# Side-chain swaps in a minibinder for a DjlA domain protein

The target is the co-chaperone DjlA N-terminal domain-containing protein from Microvirga.

Target sequence: MSLITRLRDLFHHSAAAHQPPADDETLTVAILLTLVVHADGRVVEAEEDGLRTLLTARCGLTPEQASNLIGRVREAGDAVNPATTMVDRIVHDVPPEERPRLLSMAYRIAAADGSIHEFEDDLIWRTGRLLGFSDSDLAIIKAEALEALVTFEVRG

Starting binder: GLTEEQLIELFKDIIEFLKDKKEKGEELSDEEAKEILSVMREAEELFRSNPDISDEFKELYLEFFSYSLYQAALRIYRRNQ

A model of the two together, with the target as the first chain:
């Protein structure tokens, strides 16, 4: 029996930080999607070309933008809790005007095979809400991201 | 619904489970992912209904969310390899 299943049985009874890593630069959700990390939160050097290819082919980044993004992941260096670090670093390091594009990249990667799984969709959406976007803002960002993916494939 | 104290203990257990998954490089199954979403929705209902939520609850929720987001990222990355 899985731990999750045992904990779900608790819900039948029903119905109330970690600190951000100091000075670590944390990457966006799109960087999180490209992290091939274990306990130390570092990008494996052998995976760097794969990550760059994914970011350029699926997210529309230039090679320079992809390299810069990957470099910021490597500079983080420690990711005992990489997802919290990523969200906190996005708020700290990414200008508000660039945040919609980062969410768009996450949706594009998540939908690259034609559909988005509910778990990934919900987590990207919740990240957007933590970044301060309304549900109506997120609906526009997601719709534009999925529309751009179709246009990119057709090479319109 | 679950009390704040019950959710705090649930977050601690799930965090340990997710840490083990991350350490082993393992993805959540679709069933496990669905169960985690259920817990997130329960926690947000408590946030909405109880303005006096403790700092401990908020910190544990963010840690739980963070490990869940890592799982979302890992699952997306592997589907694109």
């Amino acid at each position: 029996m899985s731990l999750i299943t045992r904990l779900r049985d608790l819900f039948h009874h029903s119905a109330a930080a970690h600190q951000p890593p100091a000075d670590d630069e944390t990457l966006t959700v799109a960087i999180l999607l490209t992290l091939v990390v274990h306990a130390d939160g570092r990008v494996v050097e052998a995976e760097e070309d794969g990550l760059r290819t994914l970011l350029t082919a699926r997210c529309g980044l230039t090679p320079e933008q992809a390299s810069n993004l990957i470099g910021r992941v490597r500079e983080a260096g420690d990711a005992v809790n990489p997802a919290t670090t990523m969200v906190d670093r996005i708020v700290h390091d990414v200008p508000p005007e660039e945040r919609p594009r980062l969410l768009s990249m996450a949706y594009r990667i998540a939908a690259a095979d034609g559909s988005i799984h509910e778990f990934e969709d919900d987590l990207i959406w919740r990240t957007g809400r933590l970044l301060g976007f309304s549900d109506s803002d997120l609906a526009i960002i997601k719709a534009e991201a999925l529309e751009a993916l179709v246009t990119f494939e057709v090479r319109g | 619904g679950l009390t704040e104290e019950q959710l705090i203990e649930l977050f601690k257990d799930i965090i340990e489970f997710l840490k083990d998954k991350k350490e082993k490089g393992e993805e959540l199954s679709d069933e496990e992912a669905k169960e985690i979403l259920s817990v997130m929705r329960e926690a947000e209902e408590l946030f909405r209904s109880n303005p006096d939520i403790s700092d401990e609850f908020k910190e544990l929720y963010l840690e739980f969310f963070s490990y869940s987001l890592y799982q979302a990222a890992l699952r997306i990355y592997r589907r694109n390899q």

Every structure and every change in binding described here is a computed prediction, unconfirmed by experiment.

## Round 1

What comes of swapping the binder's Glu23 to Ala and Ala33 to Met?

The model finds binding more likely, and this becomes the parent sequence, the base for further swaps. Position 23 makes no lasting contact either way. Met33, in binder helix 2, keeps alanine's contact with target Phe119 and may cover the ring better. The binder also shifts, pairing its Lys22 with target Asp40, so the cause is uncertain.

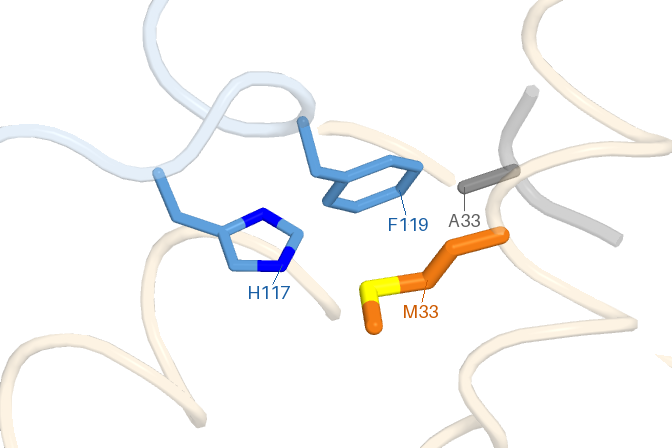
Ala33 to Met near target His117 and Phe119, with the old side chain gray, the new one orange and target residues blue. In every panel, a dashed line is a polar contact in that particular model; the text goes by what most predictions agree on, which may be fewer bonds.

## Round 2

How does the binder fare with Glu44 to Phe and Ser68 to Ala?

It is far less likely to bind, by the model, and the parent sequence stays. Glu44 forms salt bridges with target Arg126 and Arg129, which an uncharged ring cannot replace, while Ser68 rests against target Leu123. The variant has no reliable placement, leaving its contacts unknown.

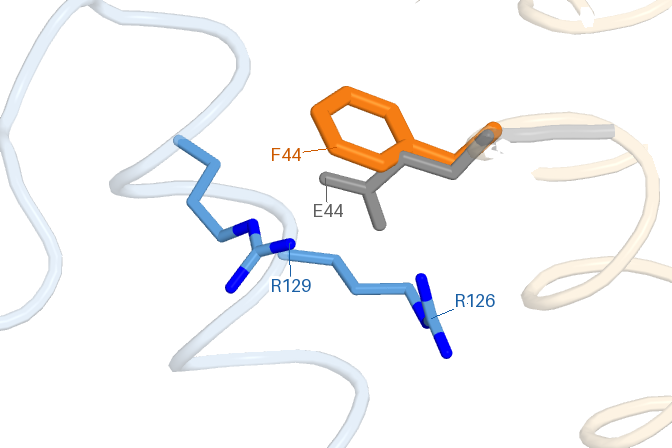
Glu44 to Phe, overlaid on the earlier pose, beside target Arg126 and Arg129.

## Round 3

What about Arg41 to Gln, Ala73 to Phe and Arg75 to Tyr?

Predicted binding becomes much less likely, with no dependable pose, and the swaps are dropped. Losing Arg41 removes a like charge near target Arg126, but losing Arg75 removes a salt bridge to target Glu120. Phe73 may also be too large where alanine grazes target Leu33 and Val36.

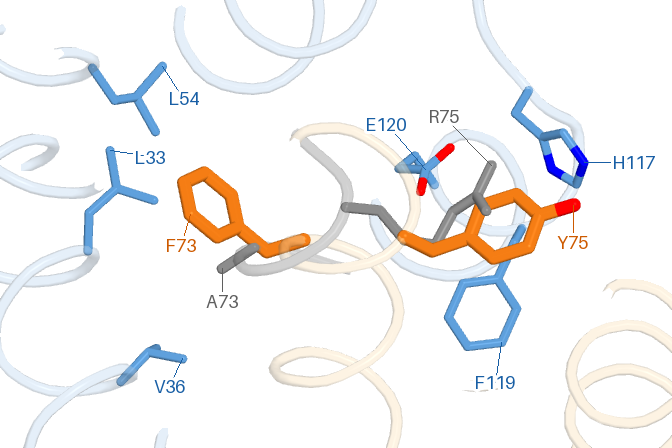
Ala73 to Phe and Arg75 to Tyr, overlaid on the earlier pose, near target Leu33, Val36 and Glu120.

## Round 4

What follows from Leu37 to Met, Leu74 to Arg and Tyr77 to Ile?

This design is more likely to bind, by the model, and all three swaps carry forward. In binder helix 3, Arg74 turns a glancing contact with target Glu47 into a salt bridge. Ile77 keeps tyrosine's partners and adds target Leu33, Val37 and Leu51, suggesting that a compact branched chain fits this hydrophobic patch. Met37 retains leucine's contacts with target Glu118, Phe119 and Asp122.

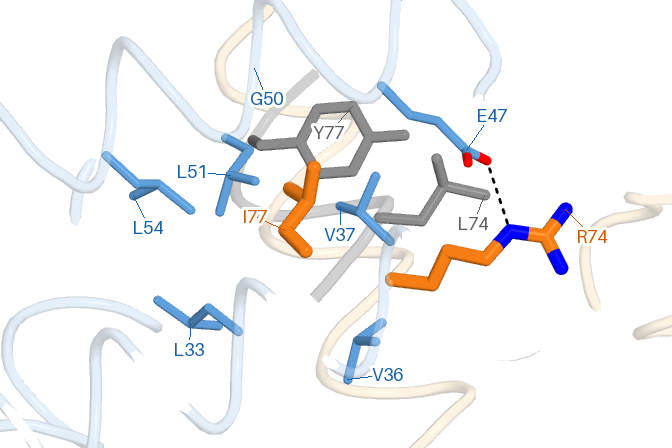
Tyr77 to Ile and Leu74 to Arg among target Leu33, Val37, Glu47 and Leu51.

## Round 5

Where do Glu44 to Phe and Tyr70 to Ile lead?

The model rates binding far less likely and cannot settle on a pose, so neither is kept. The bridges to target Arg126 and Arg129 are again forfeited, this time along with a ring that lies against target Val36 and Ala83.

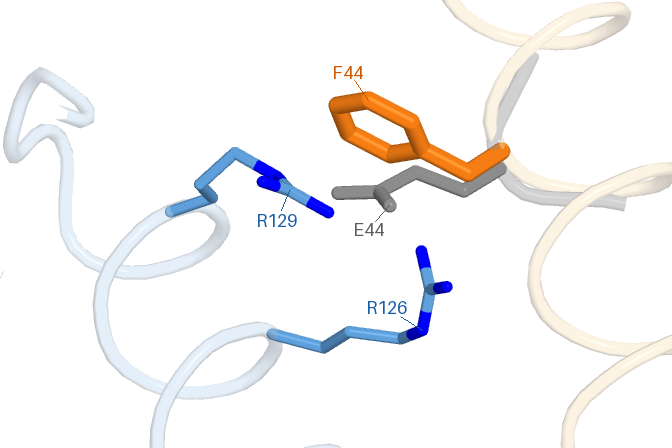
Glu44 to Phe, superimposed on the earlier pose, with target Arg126 and Arg129.

## Round 6

What is the effect of Gly25 to Leu, Leu69 to Met and Gln81 to Thr?

Binding is about as likely as before in the model, so the parent sequence stands. Leu25 reaches target Val44, Met69 keeps leucine's contacts with target Met86 and Leu123, and Thr81 trades target Ala46 for Gly50 and Thr53. Binder Ser66 loses hydrogen bonds to the target backbone, perhaps offsetting any gain.

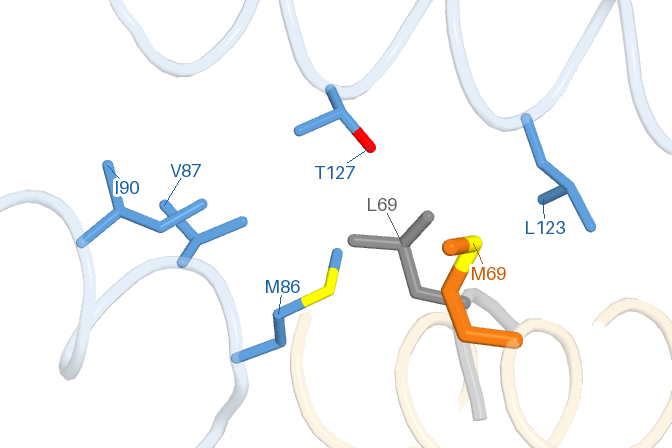
Leu69 to Met near target Met86, Val87 and Leu123.

## Round 7

How do Gly25 to Asn, Glu63 to Arg and Phe65 to Leu turn out?

They leave the binder much less likely to bind, by the model, and are discarded. No trustworthy pose emerges. Gly25 only brushes target Arg42 and Glu63 meets target Thr84, whereas Phe65 nestles among target Val87, Leu123, Arg126, Thr127 and Leu130. Leucine may underfill that site.

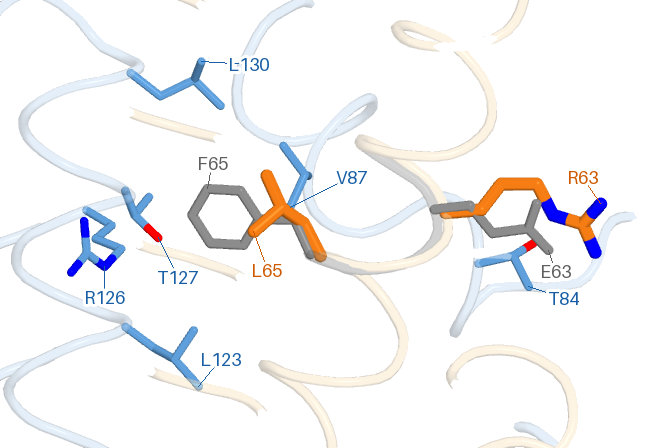
Phe65 to Leu and Glu63 to Arg, overlaid on the earlier pose, near target Thr84, Leu123 and Leu130.

## Round 8

What happens with Phe17 to Leu, Glu44 to Phe and Leu62 to Ile?

The computed likelihood of binding falls sharply, no clear pose forms, and the parent sequence remains. Phe17 has no stable target contact, and Leu62 just skims target Val87 and Leu130. The missing bridges from Glu44 to the target arginines are the likeliest explanation.

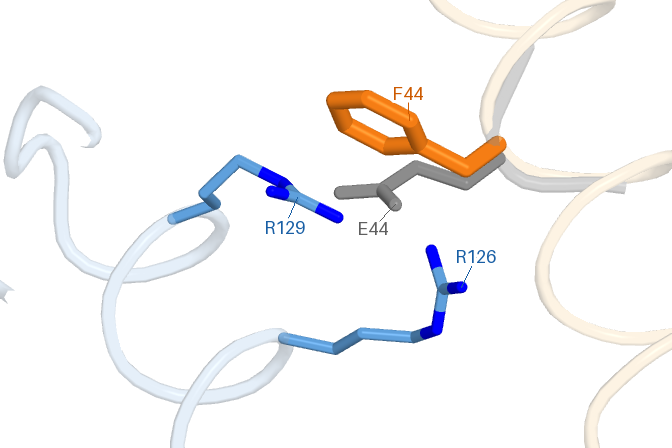
Glu44 to Phe, placed on the earlier pose, next to target Arg126 and Arg129.

## Round 9

What do Tyr70 to Val, Ile76 to Val and Arg78 to Glu do?

By the model, binding is far less likely, and none is retained. The binder shifts, leaving all three positions without steady contact. The smaller valines may fall short of target Val36 and Ala83 at position 70, and of target Leu54, Ile109 and Ala110 at position 76. Glu78 would probably repel target Glu47, arginine's salt-bridge partner.

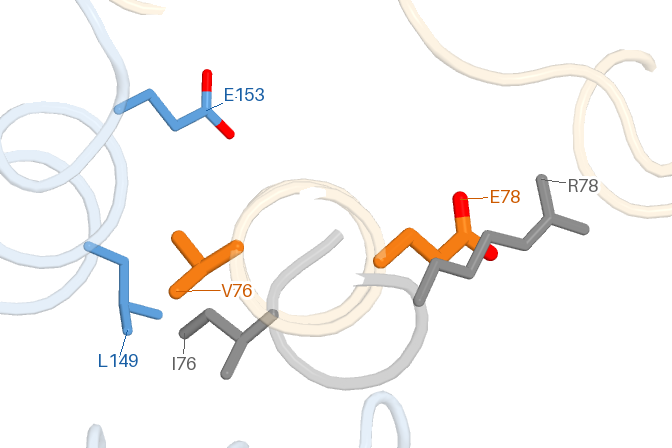
Ile76 to Val and Arg78 to Glu, with the old binder overlaid on the new pose, near target Leu149 and Glu153.

## Round 10

And Ile36 to Leu, Glu44 to Ser and Ser66 to Asn?

This variant is much less likely to bind in the model, lacks a credible pose and is set aside. Ile36 touches target Phe119, and Ser66 hydrogen-bonds to the backbone of target Met86 and Val87, where asparagine may be too long. Ser44, though polar, has no charge to offer the target arginines.

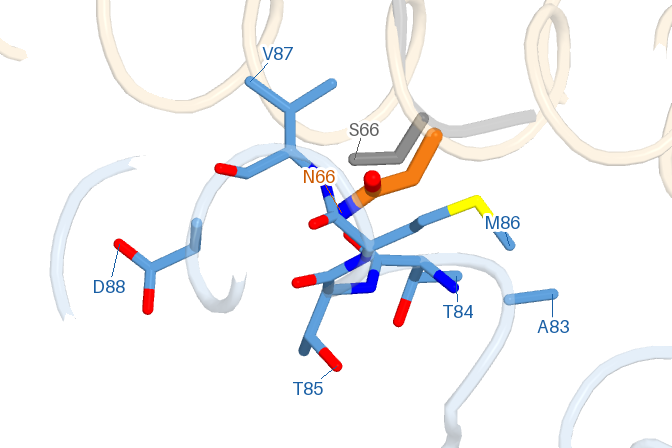
Ser66 to Asn, overlaid on the earlier pose, beside target Thr84, Met86 and Val87.

## Round 11

What results from Phe17 to Leu, Asp30 to Glu and Tyr70 to Ile?

Binding becomes more likely, by the model, giving a new parent sequence. The longer Glu30 hydrogen-bonds to target His117, despite approaching the like charge of target Glu118. Position 70 moves from target Val36 and Ala83 to Met86, a suitably nonpolar partner for isoleucine. Position 17 still makes no steady contact. Since Ile70 and Leu17 are tolerated here, suspicion for rounds 5 and 8 falls more firmly on Glu44 to Phe.

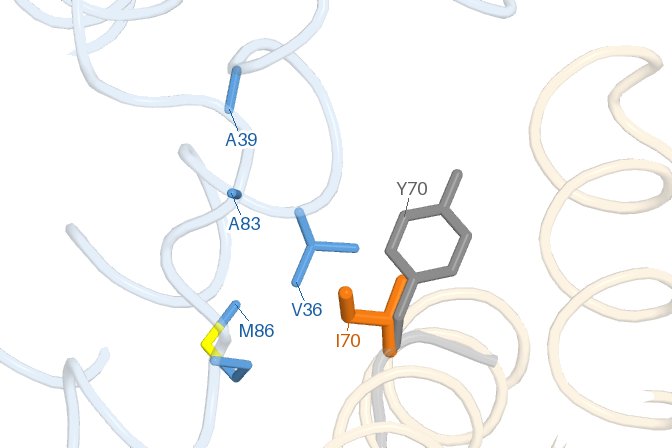
Tyr70 to Ile among target Val36, Ala83 and Met86.

## Round 12

How does the binder respond to Ala23 to Val, Gln71 to Met and Arg74 to Leu?

Its modelled chance of binding is essentially unchanged, and the swaps are not adopted. Val23's backbone hydrogen-bonds to target Arg42, while position 71 loses a faint contact with target Phe119. Leu74 gives up the salt bridge to target Glu47 but meets target Val36 and Val37, so hydrophobic packing may compensate.

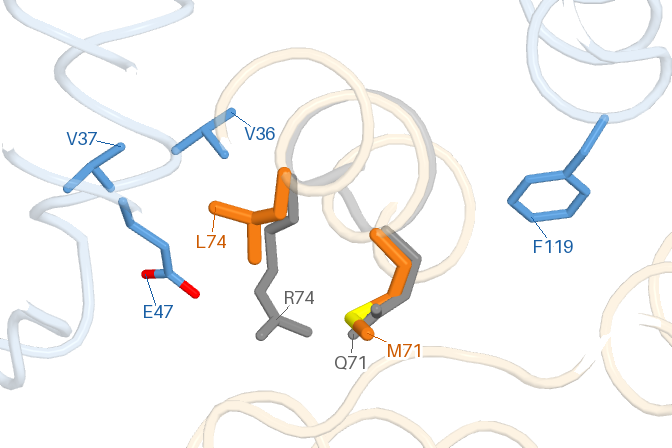
Arg74 to Leu and Gln71 to Met with target Val36, Val37, Glu47 and Phe119.

## Round 13

What comes of Met37 to Tyr, Ser66 to Tyr and Asn80 to Leu?

The model makes binding far less likely, so the parent sequence holds. Tyr37 keeps target Asp122 but loses Glu118 and Phe119. Tyr66 lies against target Ala39, abandoning serine's hydrogen bonds to target Thr85 and Val87. Leu80 retains target Leu54 but loses Gly50 and Thr53. Any of these losses could contribute.

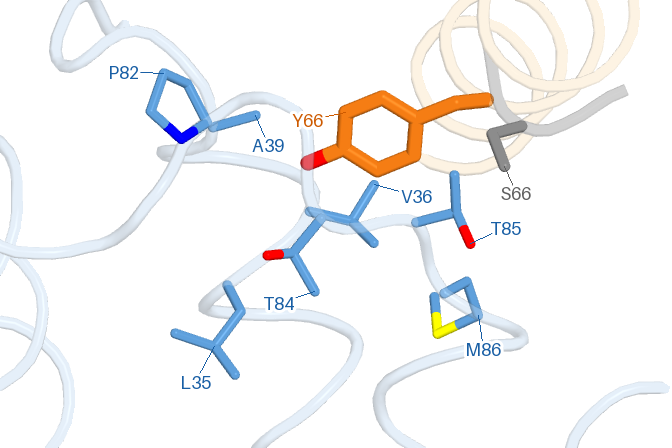
Ser66 to Tyr near target Ala39, Thr85 and Met86.

## Round 14

What about Met37 to Phe with Ile77 to Tyr?

Binding is predicted to be much less likely, with no convincing placement, and both are dropped. Tyrosine presumably undoes isoleucine's fit among target Leu33, Val37 and Leu51. Yet the starting binder docks with Tyr77, so a rigid ring at position 37, beside target Phe119, may share the blame.

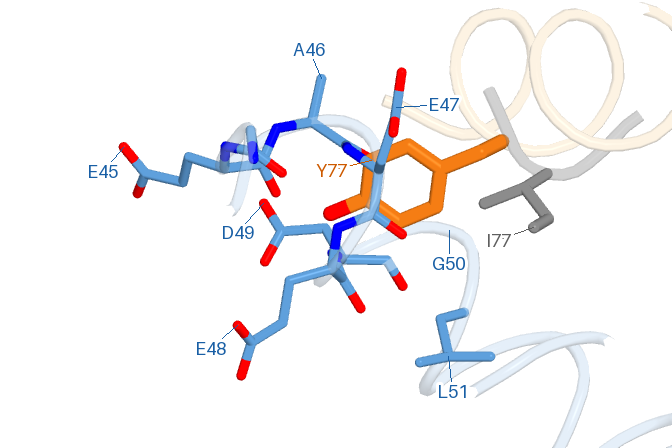
Ile77 to Tyr, overlaid on the earlier pose, near target Glu47, Gly50 and Leu51.

## Round 15

Where do Ile76 to Tyr, Arg79 to Lys and Gln81 to Tyr take the design?

It is far less likely to bind, by the model, and is not kept. The pose changes: position 76 leaves target Ile109, Ala110 and Glu120 for Leu54, Ala112 and Phe152, perhaps because the ring cannot fit. Lys79 merely grazes target Asp113, whereas arginine bridges both Asp113 and Glu120. Tyr81 settles against target Gly50, Thr53 and Leu54.

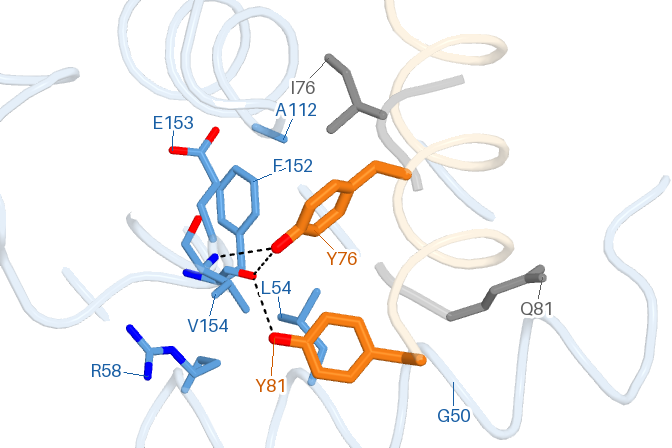
Ile76 to Tyr and Gln81 to Tyr with target Gly50, Leu54, Ala112 and Phe152.

## Round 16

What happens with Glu44 to Leu and Gln81 to Val?

The predicted likelihood of binding drops steeply, and the parent sequence stays. Leu44 forms neither salt bridge and scarcely reaches target Arg126. Val81 keeps target Ala46 and exchanges Asp49 for Gly50, a modest change that points to the lost charge as the probable cause.

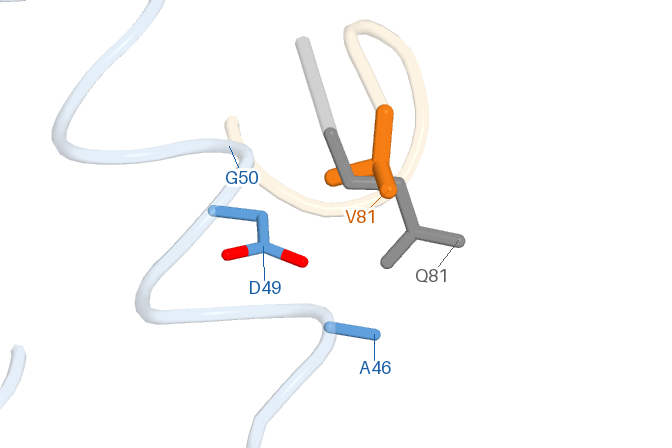
Gln81 to Val beside target Ala46, Asp49 and Gly50.

## Round 17

How do Glu30 to Phe, Leu62 to Tyr and Arg79 to Lys fare?

The model judges binding much less likely and finds no reliable pose, so none carries forward. Phe30 cannot keep the hydrogen bond to target His117, and Tyr62 may crowd target Leu130. Lysine lacks arginine's forked tip, which probably helps position 79 hold target Asp113, Glu120 and the Ala110 backbone at once.

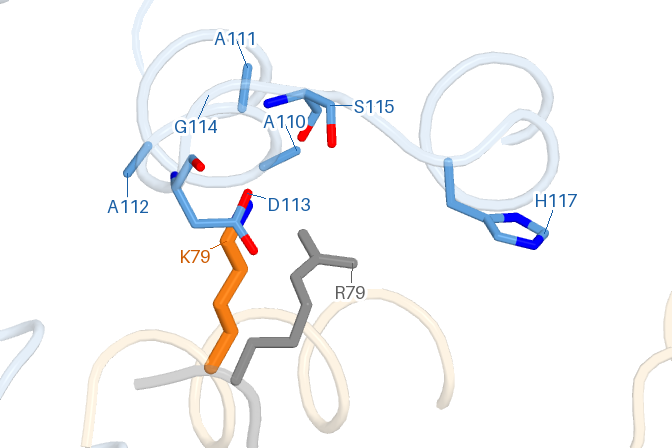
Arg79 to Lys, overlaid on the earlier pose, near target Ala110 and Asp113.

## What the predictions favor

The best design comes from round 11 and is far more likely to bind than the start, by the model. It combines the swaps of rounds 1, 4 and 11: Leu17, Ala23, Glu30, Met33, Met37, Ile70, Arg74 and Ile77.

Final binder: GLTEEQLIELFKDIIELLKDKKAKGEELSEEEMKEIMSVMREAEELFRSNPDISDEFKELYLEFFSYSLIQAARRIIRRNQ

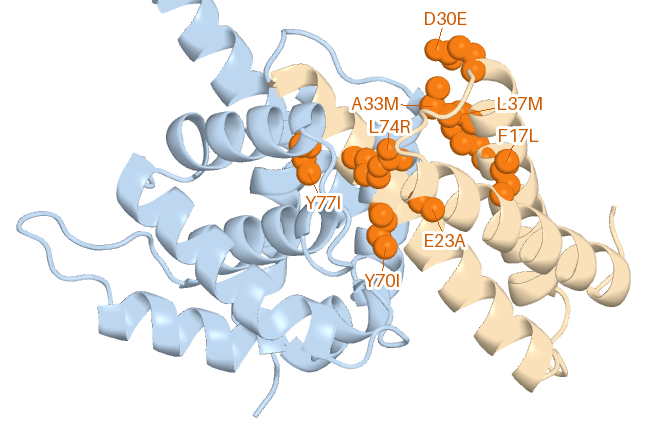
The final complex, with the target pale blue, the binder pale orange and side chains that differ from the start as orange spheres.

Because swaps come in groups, individual preferences are inferences. The predictions favor matched charges, above all binder Glu44 facing target Arg126 and Arg129. They also favor binder arginines at 75 and 79 for target Glu120 and Asp113, and at 78 for target Glu47. Binder position 74 appears to accept arginine or leucine.

For packing, they favor binder methionines at 33 and 37 around target Phe119, binder Phe65 against target Leu123 and Leu130, and binder isoleucines at 70, 76 and 77 against target Met86, Ile109 and the Leu33 patch respectively. Binder Glu30, Ser66 and Asn80 supply hydrogen bonds.

They argue against neutralizing binder Glu44, reversing the charge at 78, using lysine at 79, shrinking 65 or 76, and placing aromatic rings at 37, 66, 73 or 76.